# Fitting a helical minibinder to a histidine phosphatase family protein

A surface that mixes aromatic side chains with acidic, glycine-containing loops poses a double problem: a binder must cover nonpolar groups while leaving polar ones with partners, whether protein or water. The site considered here, on a histidine phosphatase family protein from Propionibacteriales, is such a surface.

Target sequence: MRHGKAEQFAASDHERRLTERGVADATEAGRWVRAHDKLPDHALVSSAQRTLGTWAAFADGAGCDLEPVVDRALYSAGTDAALEILRTVPADAARVIVIGHNPTMAYLVHLLDDGGADPEVFAEVSAGYPTSALAVLEVESPWDQLDVAGARIAAFHVGRG

Starting minibinder, 70 residues long: QRSIERLEEIIERLEAVLRRLEEGDEEDDDDDDDAERRKFKKQLIEWIRELLRWLRKVLEKLEEEEEEAQ

Computed backbone of the complex, before any changes:
């Protein structure tokens, strides 16, 4: 998931916060996940204020109280680094959410894509990855064996509250 | 060997993705609304091209190692 809409200015980029629009959009994304039975049992969240805020709003909308793993490495991760972080997910986690930044969130989806997506879903995810975009991928491998082209893009939803 | 076959499959899949993206970027109908989408799609295409260049080098090295093992 890409973080929600953020303010343009702060003391630093890392400290930029969600707008009221960004909070509303991320909250709706959480409601969508609950309504479609996609609640996560593990969360990886970049340390940036806007990704922490996105997680808080998402969790509120989803009605979940899951404790996220906050990881500064996700703030500056390239796509291959993000995949390595995914491989560290506990083996017993059934569903993981990752909240981070573009282009890495978008590229990670395309790196993992096994080519099995519905053409309409693929067209949407390849046309843009806006704030509060959430791609759902199905993974059949263990997390520590997750590799390039190892997942199927099952759904795409842009949070808009 | 299985690594080589798997890598060849991945390369072929990414080449097919790249062809679909390059064919679809000719039909724009609104310059302002599409400017960010065009930038995104262009960056995605370039990223896939770079990834393919790297994967082809890895494949070449694996084929070389297999020949040396004979």

All structures and outcomes below are computed predictions, and experiments might show otherwise.

Initially, the binder's first helix lies against target D114, F122 and V148, while its second sets F40, L44 and W47 along a patch that includes target Y107, L111 and S126. Each candidate is compared with the baseline, the best design up to that point. Mutated positions always belong to the binder.

## 1. Positions 20, 37 and 40

The first candidate changes R to T at position 20, R to A at position 37 and F to M at position 40. R20 rests on target F122, R37 grazes target A127, and F40 covers target A106 and S126 through Y129. It scores far below the baseline, with no reliable placement on the target. Losing the broad ring contact may contribute, but the three effects cannot be separated.

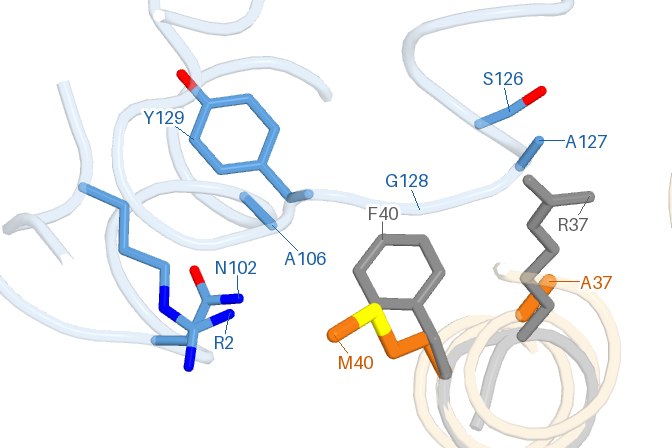
F to M at position 40 and R to A at position 37, overlaid on the earlier pose near target A106 and S126 through Y129, with old side chains gray, new ones orange and target residues blue. These views use one predicted model apiece and draw its polar contacts as dashes; the text goes by what most predictions agree on, which may be fewer bonds.

## 2. Positions 13 and 44

R to K at position 13 alters a contact with target D114, and L to E at position 44 alters one with target Y107, H110 and S126. The pair scores far below the baseline, and its docking is uncertain. Partial burial of a carboxylate in place of leucine is a plausible cause, although the lysine may also matter.

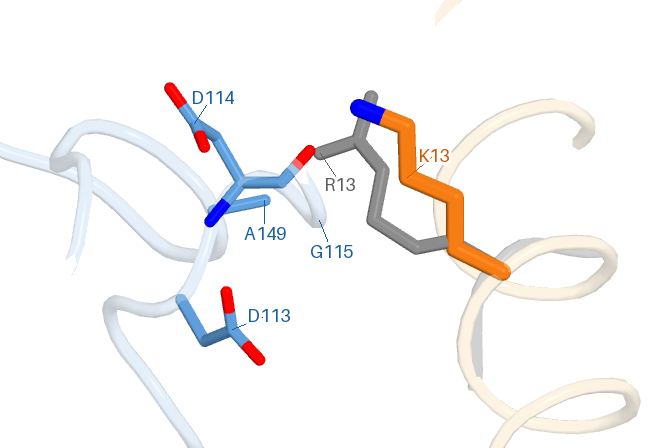
R to K at position 13, overlaid on the earlier pose near target D114 and A149.

## 3. Positions 43 and 47

In the second helix, Q to M at position 43 accompanies W to F at position 47. Q43 only brushes target Y107, whereas W47 meets target T79, Y107 and L111. This candidate scores above the baseline and replaces it. M43 now lies against target Y107, F47 keeps the tryptophan's partners, and binder R13 gains a hydrogen bond to the backbone of target A149. Closer nonpolar packing probably helps, though neither mutation can be credited alone.

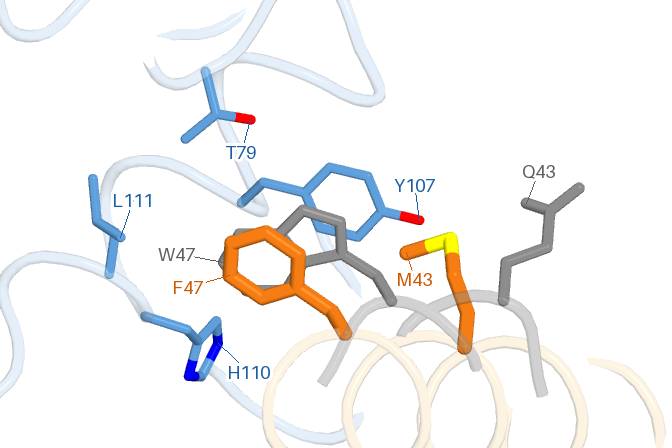
W to F at position 47 and Q to M at position 43, with target T79, Y107 and L111.

## 4. Position 20

R to Q at position 20 removes a charge beside target F122. The candidate scores about level with the baseline, so arginine stays. Glutamine reaches the same ring, suggesting that this contact does not require a positive charge.

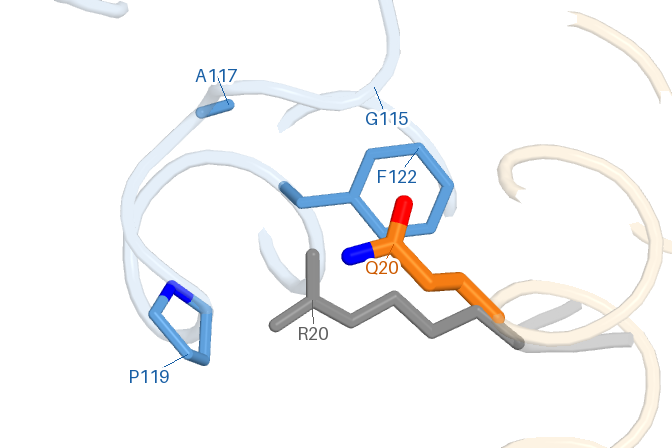
R to Q at position 20, with target G115, A117 and F122.

## 5. Position 40

F to H at position 40 exchanges the ring that spans target A106 and S126 through Y129. Histidine scores above the baseline and is carried forward. Its contacts narrow to target A127 and G128, while binder K41 settles against target S126. A smaller, more polar ring may better suit this junction of helix and loop.

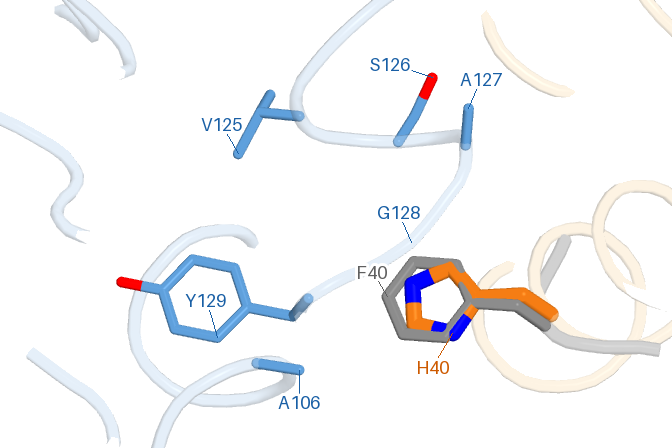
F to H at position 40, with target A106 and V125 through Y129.

## 6. Positions 21 and 47

Here L to Q at position 21 joins F to E at position 47. L21 touches target F122, and F47 sits against target T79, Y107 and L111. The result scores far below the baseline, without a dependable bound arrangement. Both mutations offer polar groups to largely nonpolar partners, where the cost of shedding water is probably not repaid.

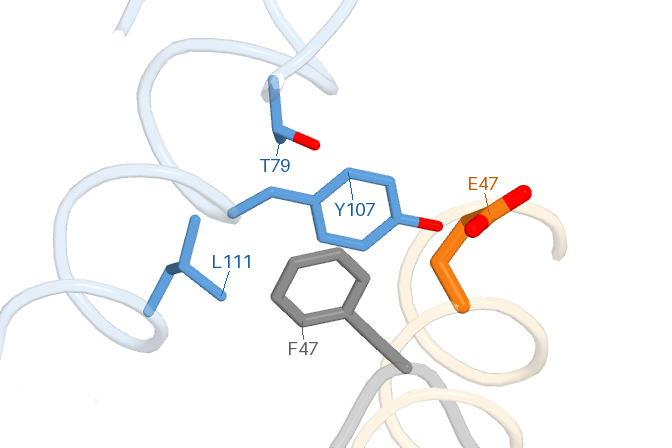
F to E at position 47, with target T79, Y107 and L111.

## 7. Positions 10, 13 and 20

The first helix receives I to E at position 10, R to Q at position 13 and R to P at position 20. I10 contacts target V148, and R13 contacts target D114 and A149. In this baseline, R20 both touches target F122 and hydrogen bonds to the backbone of target G115 and A117. Scoring far below the baseline, the candidate has no convincing placement. Proline may distort the helix, and the other mutations could each disturb a contact.

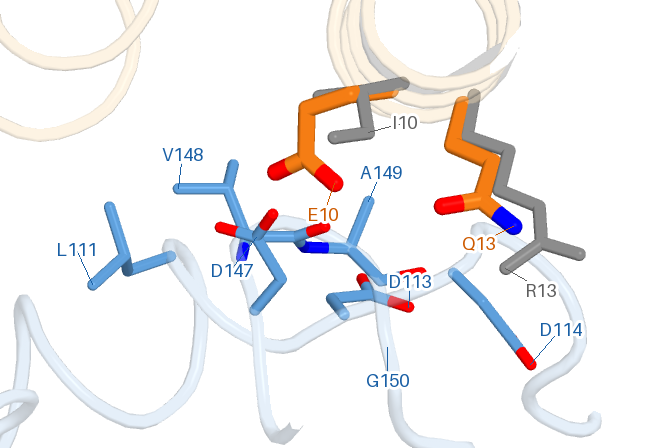
I to E at position 10 and R to Q at position 13, overlaid on the earlier pose near target D114, V148 and A149.

## 8. Positions 10 and 20

I to L at position 10, beside target V148, is paired with R to I at position 20, beside target G115, A117 and F122. Together they score far below the baseline, and the complex is poorly defined. Isoleucine's side chain cannot supply arginine's hydrogen bonds, which may explain part of the loss.

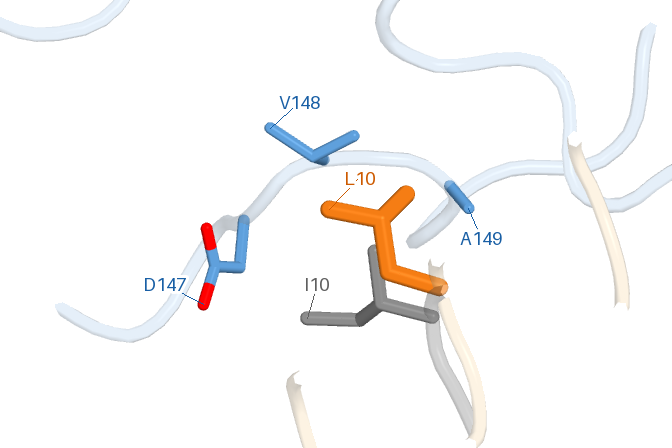
I to L at position 10, overlaid on the earlier pose near target D147 through A149.

## 9. Positions 10, 20 and 40

This candidate combines I to L at position 10, R to K at position 20 and H to F at position 40. I10 meets target V148, R20 meets target G115, A117 and F122, and H40 meets target A127 and G128. It scores below the baseline. L10 reaches target V148 and A149, and F40 regains its broad footprint, but K20 keeps only target F122. Binder R6 loses a salt bridge to target D147, and binder R13 its hydrogen bond to target A149. Added packing apparently fails to offset the lost polar interactions.

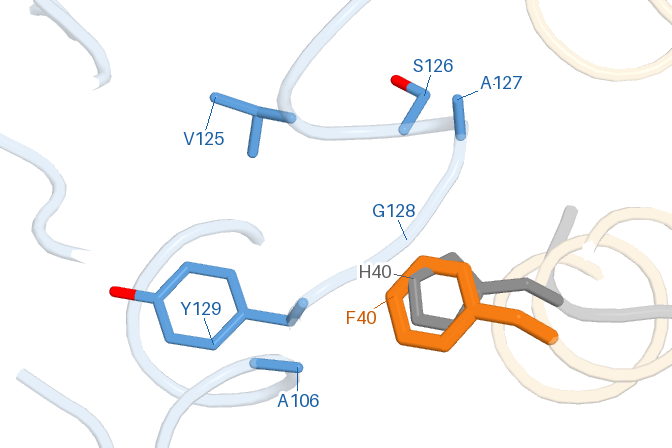
H to F at position 40, with target A106 and V125 through Y129.

## 10. Positions 16 and 41

A to R at position 16 lengthens a residue with no stable target partner, while K to R at position 41 changes one touching target S126. The pair scores above the baseline, and both are kept. R16 hydrogen bonds to the backbone of target D114, and R41 to target S126. Arginine's reach and hydrogen bond donors could be useful at either position.

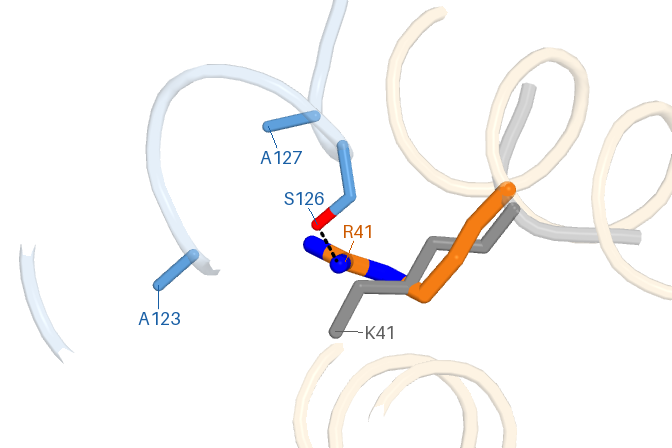
K to R at position 41, with target A123, S126 and A127.

## 11. Positions 1, 14 and 55

The mutations are Q to G at position 1, L to I at position 14 and L to W at position 55. Only L14 has consistent partners beforehand, target V148 and A149. The combination scores above the baseline and takes its place. I14 and W55 both contact target V148, while G1 stays free. Binder R2 gains a salt bridge to target D147, although it also approaches the like charge of target R87. Binder I10 and V17 lose contact with target V148 and F122, respectively. Repacking around target V148 may underlie the gain.

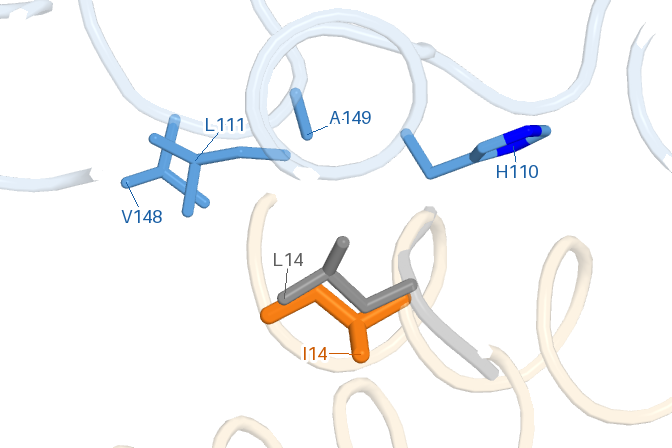
L to I at position 14, with target L111, V148 and A149.

## 12. Position 14

I to L at position 14 reverses one of those mutations, at the contact with target V148. Leucine scores below the baseline, so isoleucine remains. L14 still touches target V148, and binder I10 and V17 recover their earlier contacts. Isoleucine therefore contributes in its own right, though the contacts do not explain why.

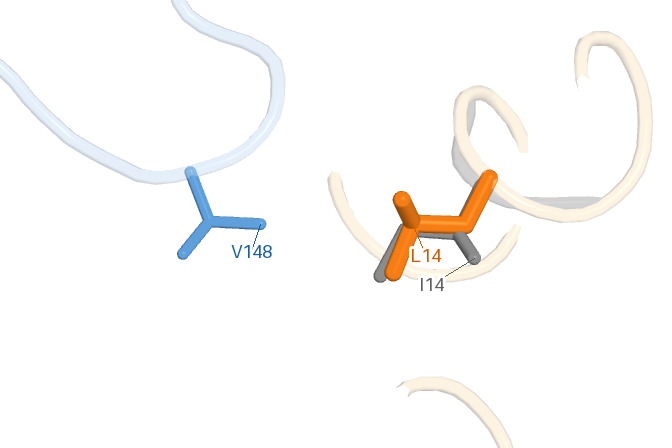
I to L at position 14, with target V148.

## 13. Positions 3, 37 and 62

S to T at position 3 and L to A at position 62 affect residues without lasting target contacts, and R to A at position 37 shortens one touching target A127. The candidate scores much like the baseline and is not adopted. A37 still meets target A127, so a long side chain seems dispensable there, and this mutation is an unlikely cause of the first candidate's drop.

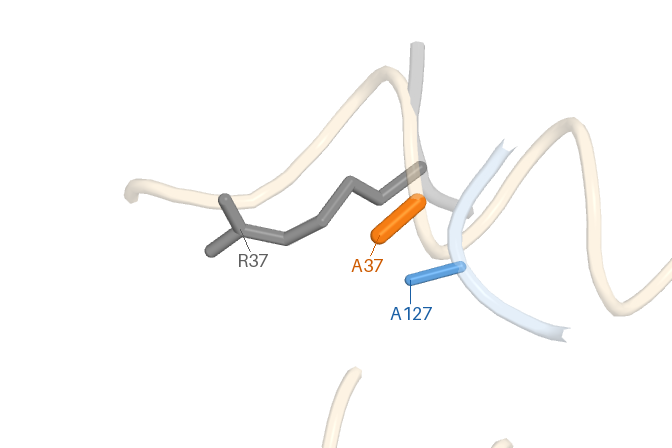
R to A at position 37, with target A127.

## 14. Positions 13 and 17

R to H at position 13 comes with V to T at position 17. R13 lies against target D114 and bonds to the backbone of target A149, while V17 touches target D113. This pair scores far below the baseline. H13 bonds instead to the backbone of target D113, and T17 meets target F122. Binder R6 gains a backbone hydrogen bond at target V148, but binder I14 loses that residue and binder R20 loses its bond to target A117. The first helix may have shifted into a poorer fit.

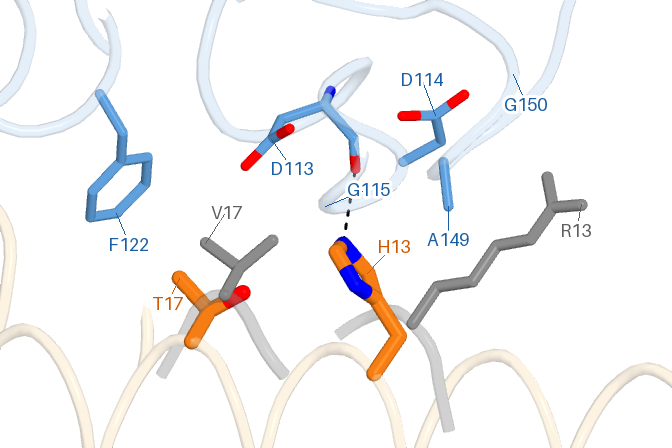
R to H at position 13 and V to T at position 17, with target D113, D114, F122 and A149.

## 15. Positions 21 and 47

L to Y at position 21 enlarges a residue touching target F122, and F to I at position 47 replaces the ring against target T79, Y107 and L111. The candidate scores far below the baseline, with no trustworthy orientation. Because both replacements retain considerable nonpolar surface, shape probably matters at one or both positions.

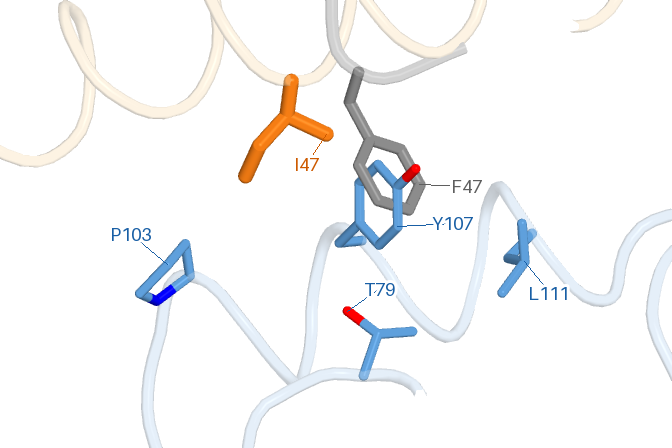
F to I at position 47, with target T79, Y107 and L111.

## 16. Positions 8, 35 and 39

E to R at position 8, A to R at position 35 and K to R at position 39 all involve residues without regular target partners. The result scores on a par with the baseline, which stands. None of the arginines engages the target steadily, suggesting that extra positive charge alone offers little.

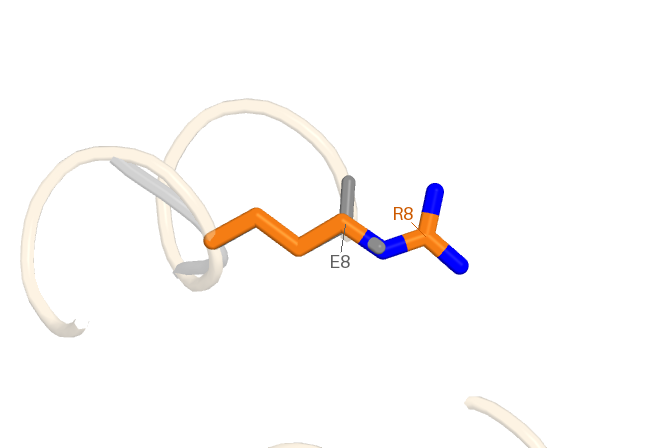
E to R at position 8, with no target residue near enough to draw.

## 17. Position 9

E to K at position 9 reverses a charge that makes no persistent target contact. Lysine scores about the same as the baseline and is not retained. It likewise finds no partner, and a salt bridge gained between binder R6 and target D147 brings no evident benefit.

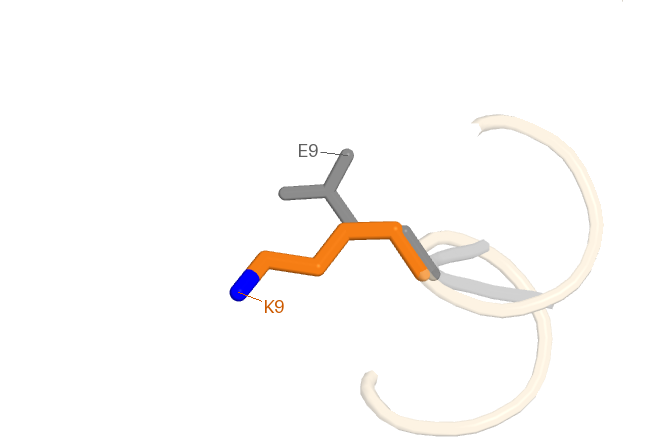
E to K at position 9, with no target residue within drawing range.

## The resulting design and the preferences of the site

The best design is candidate 11, which scores far above the start and has a confidently predicted interface. It accumulates G1, I14, R16, H40, R41, M43, F47 and W55.

Final sequence: GRSIERLEEIIERIERVLRRLEEGDEEDDDDDDDAERRKHRKMLIEFIRELLRWWRKVLEKLEEEEEEAQ

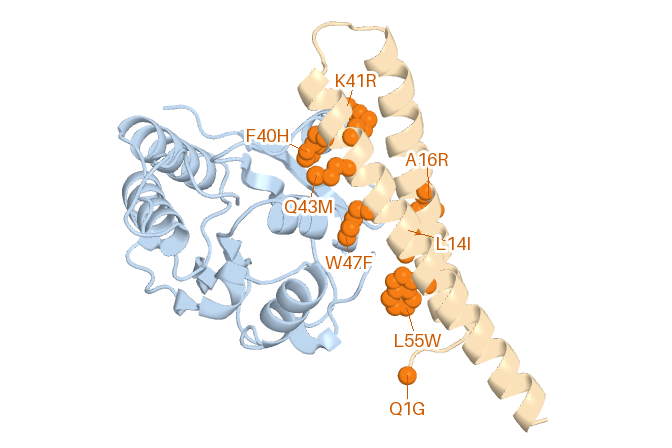
The final complex, with the target pale blue, the binder pale orange and side chains that differ from the start as orange spheres.

On the binder's second helix, the predictions favor a nonpolar face of M43, L44, F47, I48 and L51 over target T79, Y107, H110 and L111, with an aromatic ring at position 47. Beside this face they favor polar groups: histidine at position 40, whose benefit is isolated, and possibly arginine at position 41, bonded to target S126.

On the first helix, they favor long hydrogen bond donors at positions 13 and 20 that reach the backbone of target A149, G115 and A117, although glutamine is tolerated at position 20 in an earlier baseline. Binder R16 ends up against target G115, and binder L21 covers target F122. At target V148, isoleucine is preferred to leucine at position 14, with binder W55 alongside.

The predictions disfavor carboxylates at positions 44 and 47, glutamine or tyrosine at 21, isoleucine at 47, shorter side chains at 13, and proline or β-branched residues at 20, though each of these warnings rests on combined mutations. Added charge away from the interface changes little. Predicted binding is best served by a closely fitted nonpolar face bordered by donors that reach the target's loops.